# Substitutions in a minibinder against a Fusobacterium Gp49 family protein

A methionine stands out from a helix near the end of our target, a Gp49 family protein from Fusobacterium. Side chains from both helices and a strand of an 87-residue minibinder gather around it.

Target sequence: MRKQFLVTEVVEVEEMSLANYYESEGLGNGETSQERVYRIFHKDGRTSMCPKDIFLRKAYEIENNSIPDELVEEFITEKNIYTKIMFGKKTTVLEYKLANGFTGIESTSSVDDKNYSEEIGAKILLNRVKNQIWYGLGFALGMANIKVEV

Starting binder sequence: MTEKERAALEQYREKAQERADEFAEYIQGMSDDEAETMVGLAQAALNLIVPRNLDFLENASPTLSVKRNKDTGRYEVTLEVEPEEES

Backbone model:
Amino acid sequence: MRKQFLVTEVVEVEEMSLANYYESEGLGNGETSQERVYRIFHKDGRTSMCPKDIFLRKAYEIENNSIPDELVEEFITEKNIYTKIMFGKKTTVLEYKLANGFTGIESTSSVDDKNYSEEIGAKILLNRVKNQIWYGLGFALGMANIKVEV
Amino acid sequence: MTEKERAALEQYREKAQERADEFAEYIQGMSDDEAETMVGLAQAALNLIVPRNLDFLENASPTLSVKRNKDTGRYEVTLEVEPEEES
């Protein structure tokens, strides 16, 4: 029975064909498949293999051990933006869902209703959420990079 | 658990707490509702990116907790890492 895993580490990968992978592992049994795979280099020195398309469904590319803006944008998987009247004031509301299943809601209102703009409110809220995501992922990345001497 | 594994776990806990202290500084200006949201988001991100470099931490997840110090008004953040079987 297969188990489900969520990749929870920063790894380096090398793209190659499945045939080349088997040859590189000394398992050259006549495999000719040109399917793209990643050879995965774990921090503990172990290696493993995963088909490229499967790996990319579960992992995000990073650069220089930092969270790129594109990743933050893609991390918001669902969003809903609307205007709601709250205590007589126009309020922009953003409901969102993240790639890890986290859901949240943010809101902002104009000090002056005649200057209210849902577009401006949405920009403010999206930037706020993106900053929160950036910080949260950066925190988790820092935790994943902790090294201990044994 | 071996003595080396205990030392490694304690070293991990110390470094993890340094990160928790930095997180606490980030949230100090937030309302209680905003801080709770940020802690929840960070916990969800942490559940996604849990280090597995320590073989004896199988199925353990770091857990963030936050408490407002009533005397100072400041948030205090603790990060706990416990093996699942022993608590």

That methionine is the target's M143, and it shares a helical face with Y135 and F139. All the structures and binding outcomes here are computed predictions, not measurements. Each mutant is made from the best design so far, the current lead, and judged against it.

1. Binder L41, in helix 2, sits among target L98, F102, Q132 and I133. Is predicted binding worse or better with L41A? Result: Far worse, and the starting design remains the current lead. The mutant cannot be placed on the target with confidence. Alanine probably leaves a hollow where leucine fills a largely nonpolar pocket.

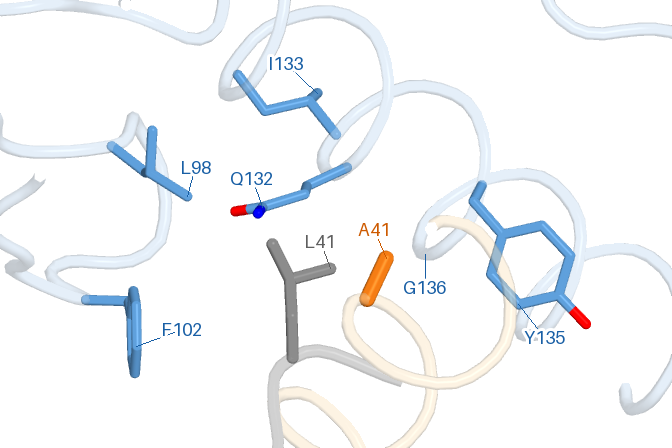
L41A with target L98, F102, Q132, I133, Y135 and G136, showing the old side chain in gray, the new one in orange and the target's residues in blue. In every panel, a dashed line is a polar contact in that particular model; the discussion ignores those that don't recur across predictions.

2. Further along helix 2, binder L46 rests against target F139 and M143. Does L46Y affect how the binder binds? Result: It seems to: predicted binding weakens sharply, so leucine stays. No reliable bound arrangement emerges, which suggests that a rigid ring with a polar tip is too much for this close-fitting spot.

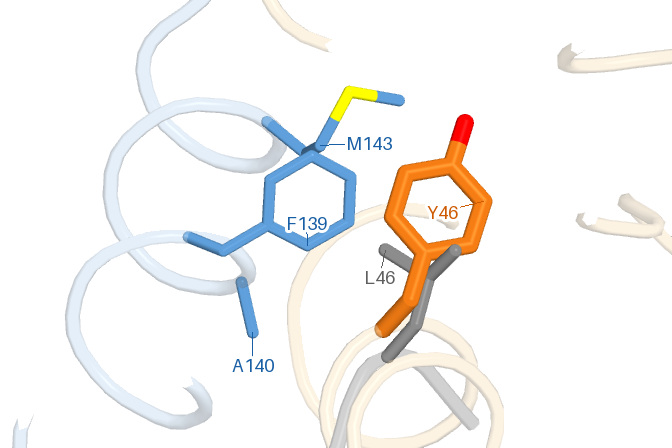
L46Y in an overlay with target F139, A140 and M143.

3. Binder A16, in helix 1, points its methyl group at target M143. How would you characterise the impact of A16E on the bound state? Result: The modelled bound state is greatly destabilised, and we keep alanine. The binder's placement becomes uncertain. Glutamate likely pushes both bulk and charge against a methionine that offers no compensating partner.

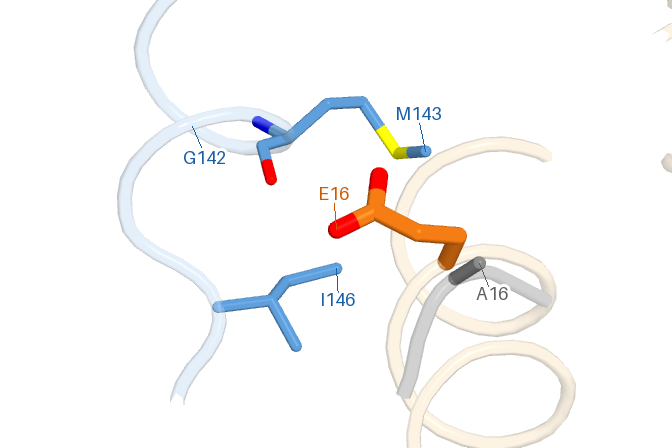
A16E in an overlay with target G142, M143 and I146.

4. Binder Y26, also in helix 1, leans on target Y135. Should we prioritise Y26I when choosing which binders to make? Result: There is no particular reason to; predicted binding is about the same, and tyrosine stays. Isoleucine still reaches target Y135, so this contact apparently does not require a ring.

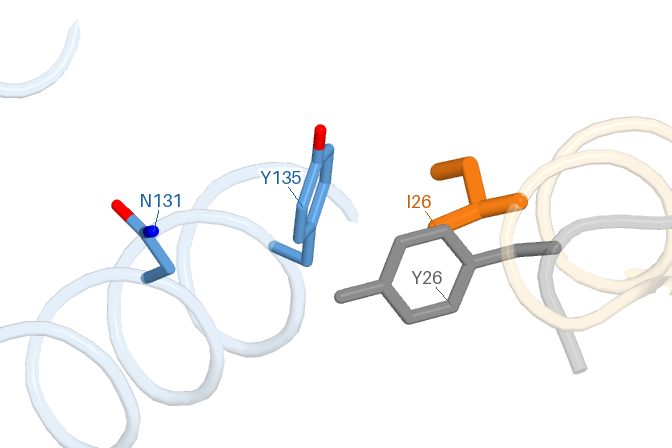
Y26I beside target N131 and Y135.

5. Binder I49, at the end of helix 2, covers target A140. Is binding expected to be worse or better with I49Q? Result: Much worse, so the current lead stands. There is no dependable complex to inspect. Plausibly, the glutamine amide would have to shed water against a nonpolar surface without gaining hydrogen bonds in return.

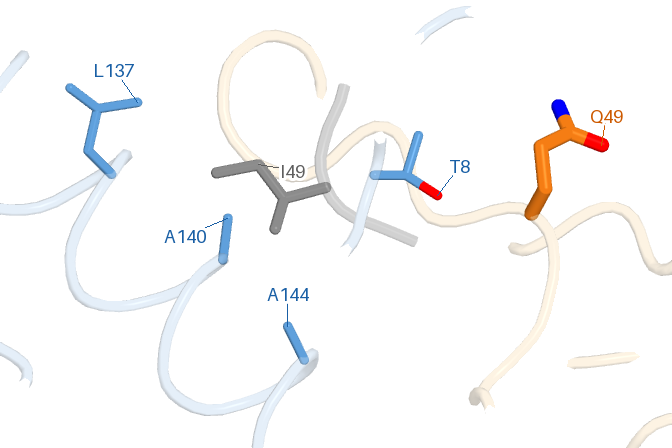
I49Q in an overlay with target T8, L137, A140 and A144.

6. Binder N53, in the loop after helix 2, only grazes target K43, A144 and I146. Does N53P make a difference to binding? Result: It seems to: predicted binding improves, and this mutant becomes the current lead. Proline makes no lasting contact with the target, and binder L48 loses touch with target L6, so the contacts do not explain the gain. Proline restricts the backbone and may steady the loop in a useful shape.

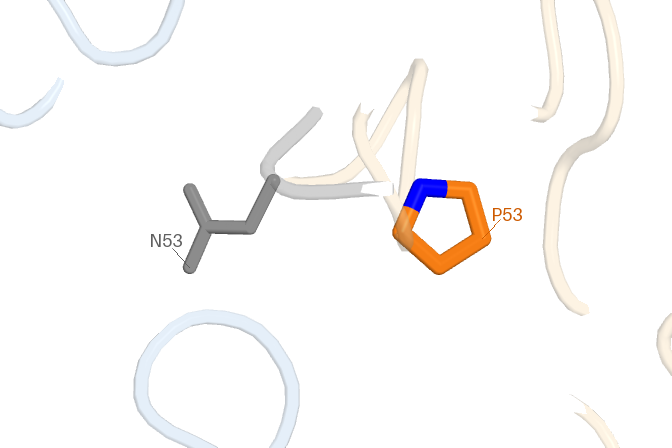
N53P in an overlay, with no target residue near enough to be drawn.

7. Binder A44, in helix 2, lies against target N100 and F102. What does A44D do to the bound state? Result: It is predicted to destabilise it severely, and alanine is retained. The mutant finds no convincing position on the target. Aspartate probably crowds the site and buries a charge beside the ring of target F102.

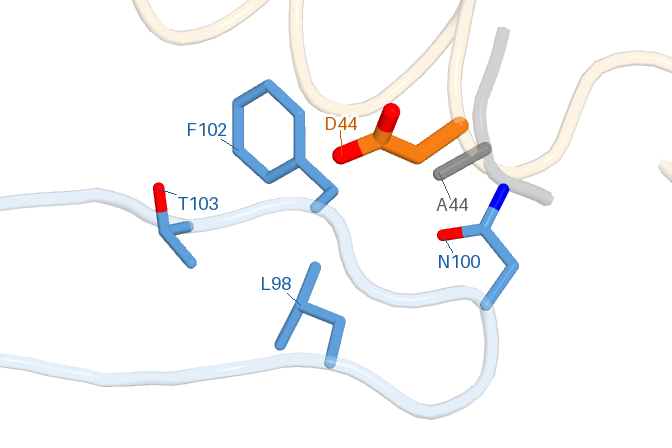
A44D in an overlay with target L98, N100, F102 and T103.

8. Return to binder Y26 and its contact with target Y135. Does Y26F deserve priority? Result: Not especially; computed binding is essentially unchanged, and the current lead stands. Phenylalanine keeps the contact, suggesting that the tyrosine hydroxyl contributes little.

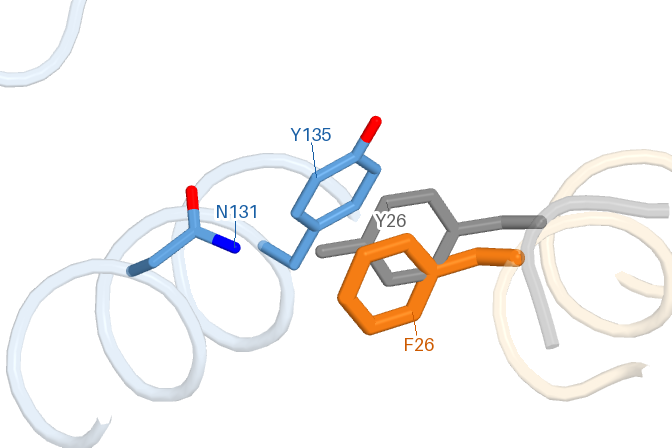
Y26F beside target N131 and Y135.

9. Binder L48, in helix 2, touches target F75 and N100. Is predicted binding worse or better with L48Y? Result: Better, and the current lead now carries L48Y/N53P. Tyrosine lies against target T8, F75 and A99, and its backbone forms a hydrogen bond to T8. Binder A45 also gains a contact with target G136. The broad ring may cover this patch more fully and help seat the helix.

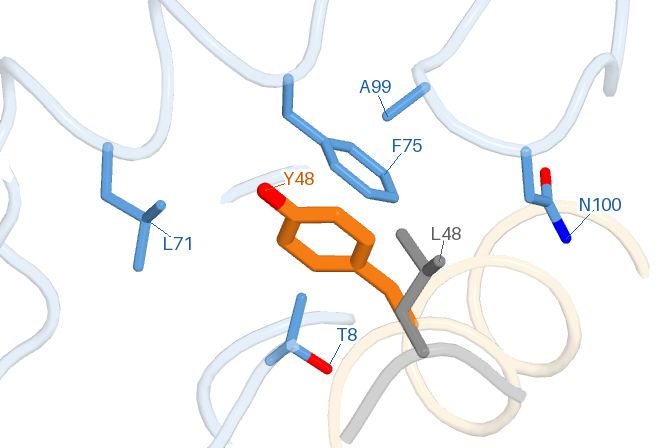
L48Y among target T8, L71, F75, A99 and N100.

10. Binder L41 still occupies the pocket formed by target L98, F102, Q132 and I133. Does L41I affect binding? Result: It appears to: modelled binding improves, making L41I/L48Y/N53P the current lead. Isoleucine keeps the same neighbours, while binder A44 picks up target F75. Set beside the alanine mutant, this suggests that the pocket needs nonpolar bulk and that branching nearer the backbone fits it better.

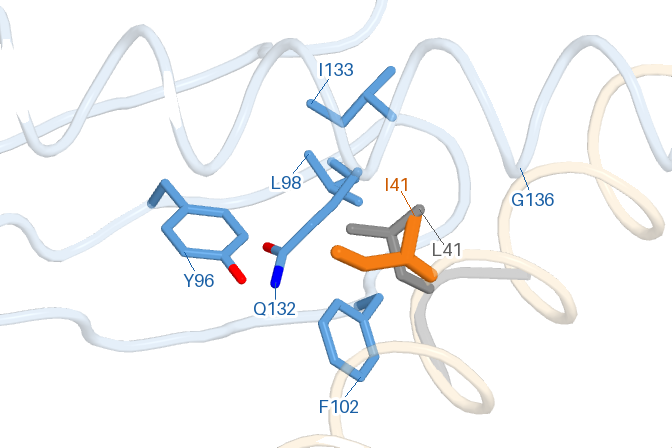
L41I among target Y96, L98, F102, Q132, I133 and G136.

11. In this new background, binder Y26 continues to rest on target Y135. How would you describe the impact of Y26F now? Result: The predicted bound state is practically unaltered, so tyrosine remains. Phenylalanine again holds the contact, and the substitutions in helix 2 seem not to have changed what this position tolerates.

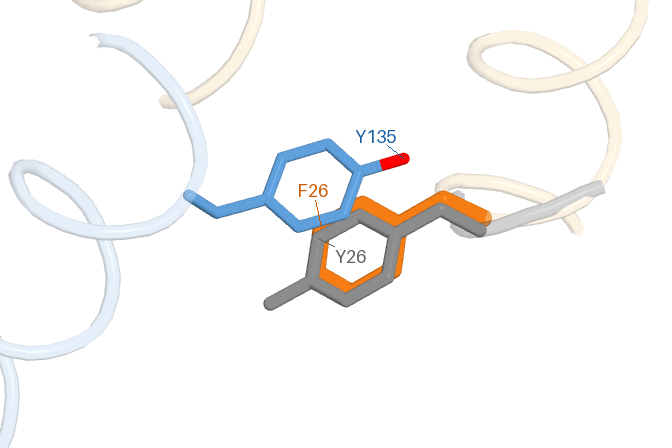
Y26F beside target Y135.

12. Binder R19, in helix 1, stretches across target G142 and M143. Should R19K move up our list of binders to make? Result: Nothing argues for it; expected binding is about the same, and we keep arginine. Lysine touches those residues and target F139 as well. Both side chains offer a long hydrocarbon stem with a positive tip, which may be why either serves.

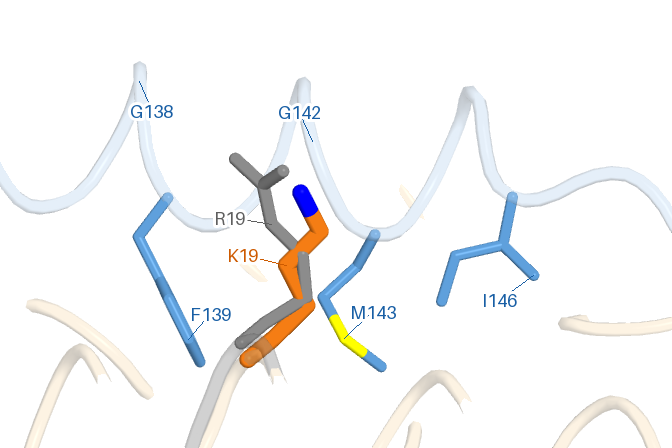
R19K with target G138, F139, G142, M143 and I146.

13. Binder T37, in helix 2, makes only glancing contact with target Y96, F102, E106 and Q132. Is computed binding worse or better with T37N? Result: Neither, and threonine stays. Asparagine forms a hydrogen bond to target Y96. At the rim of an interface, such a bond may merely replace one with water.

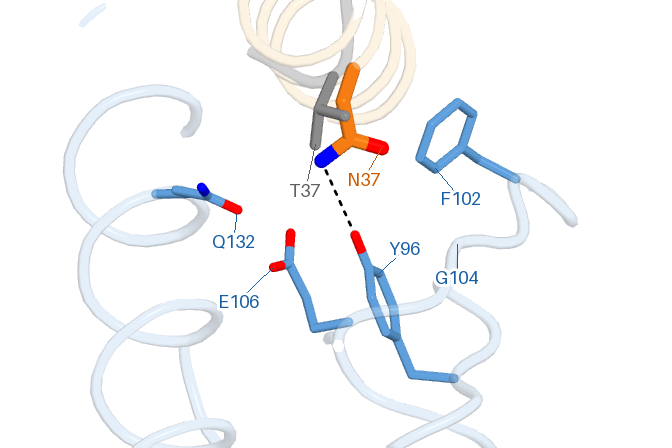
T37N with target Y96, F102, G104, E106 and Q132.

14. Next door, binder M38 lies along target Q132 and Y135. Does M38Q alter how well the binder binds? Result: It doesn't appear to in the prediction, so methionine is kept. Glutamine retains both neighbours and adds a hydrogen bond to the backbone of target Q132. Meanwhile, binder A42 loses contact with target F139, and binder I49 with target L137. The gain and the losses may cancel.

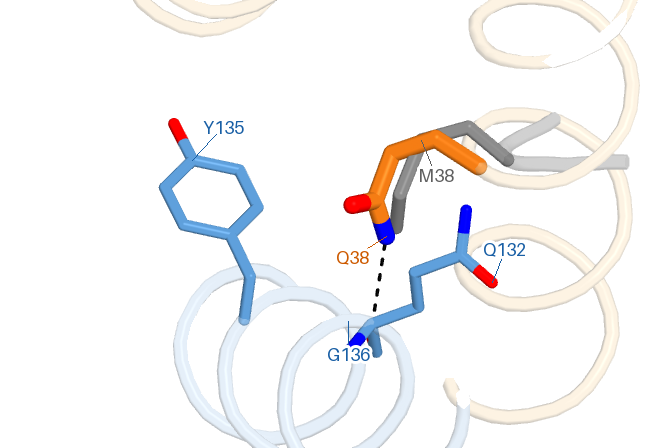
M38Q beside target Q132, Y135 and G136.

15. In the current lead, binder I49 meets target L137 and A140. What is the impact of I49L on the bound state? Result: Its modelled stability is much the same, and isoleucine stays. Leucine keeps these contacts and extends to target L141. Recall the glutamine mutant: nonpolar character seems to matter more here than the pattern of branching.

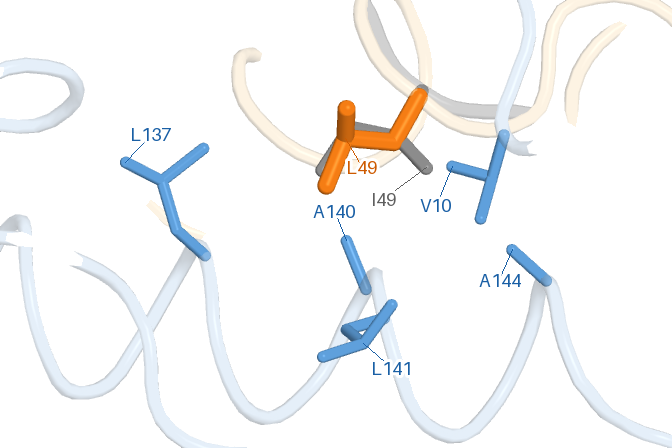
I49L among target V10, L137, A140, L141 and A144.

16. Binder F56 sits in a loop and has no persistent contact with the target. Would you prioritise F56R? Result: There is no clear reason to; predicted binding holds level, and the current lead is unchanged. Arginine does not engage the target steadily either, which probably explains why so large a chemical change matters so little.

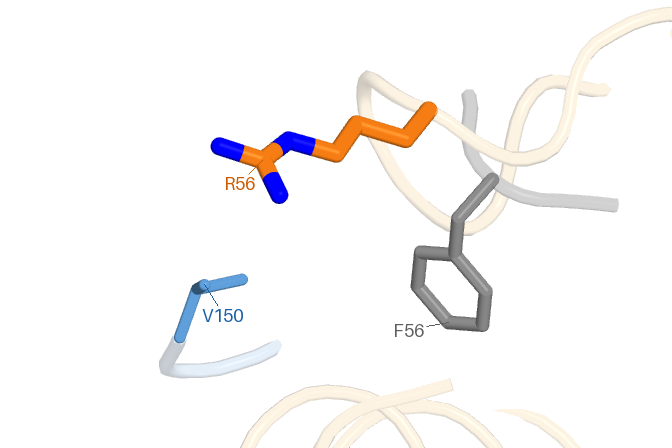
F56R near target V150.

17. Binder L46 now nestles among target F139, A140 and M143. Is binding predicted to be worse or better with L46M? Result: Neither, so we keep leucine. Methionine touches the same residues. Being flexible, nonpolar and close to leucine in size, it can presumably adapt to a space that tyrosine cannot.

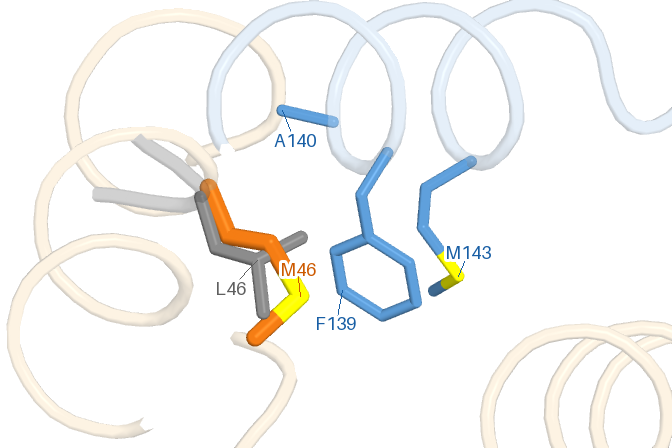
L46M among target F139, A140 and M143.

18. Binder L79 reaches from strand 2 to target F139 and M143. Does L79I affect binding? Result: Apparently not; the prediction is about the same, and leucine remains. Isoleucine keeps target M143 but gives up F139, while binder Y48 gains target L6. Other binder residues surround target F139, which may make this particular contact dispensable.

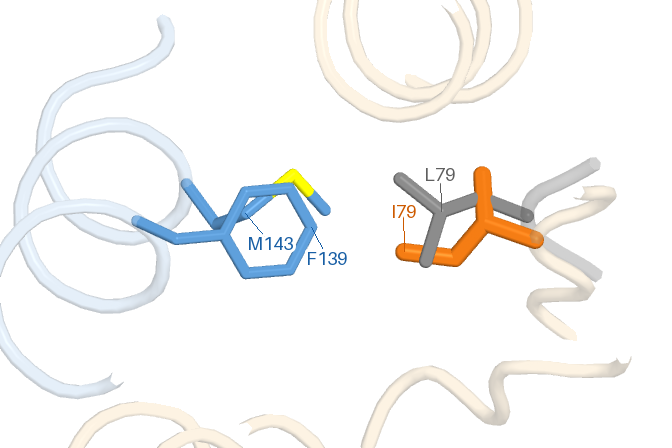
L79I beside target F139 and M143.

The best design overall carries L41I/L48Y/N53P. It is predicted to bind far better than the starting design, and its interface is modelled with confidence.

Final binder sequence: MTEKERAALEQYREKAQERADEFAEYIQGMSDDEAETMVGIAQAALNYIVPRPLDFLENASPTLSVKRNKDTGRYEVTLEVEPEEES

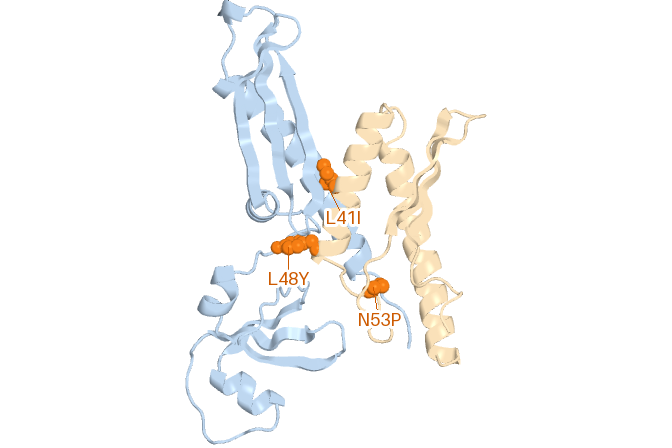
The whole final complex, with the target in pale blue, the binder in pale orange and the side chains of L41I/L48Y/N53P as orange spheres.

So what does this target want from a binder? The predictions favour closely fitted nonpolar side chains along binder helix 2. Position 41 does best with isoleucine, filling the pocket beside target L98, F102 and I133. Position 46 takes leucine or methionine against target F139 and M143, and position 49 takes isoleucine or leucine over target L137 and A140. Tyrosine is favoured over leucine at binder position 48, next to target T8 and F75, and proline over asparagine at loop position 53, perhaps for its effect on the backbone.

The predictions argue against shrinking binder position 41 to alanine, enlarging 46 to tyrosine or putting polar glutamine at 49. They also favour alanine over acidic residues at binder positions 16 and 44, although these mutants do not separate the cost of charge from that of size. Binder positions 19, 26, 37, 38, 56 and 79 tolerate the substitutions tried, and the hydrogen bonds added at 37 and 38 bring no predicted gain. What the predictions reward is a nonpolar core that is filled without being crowded.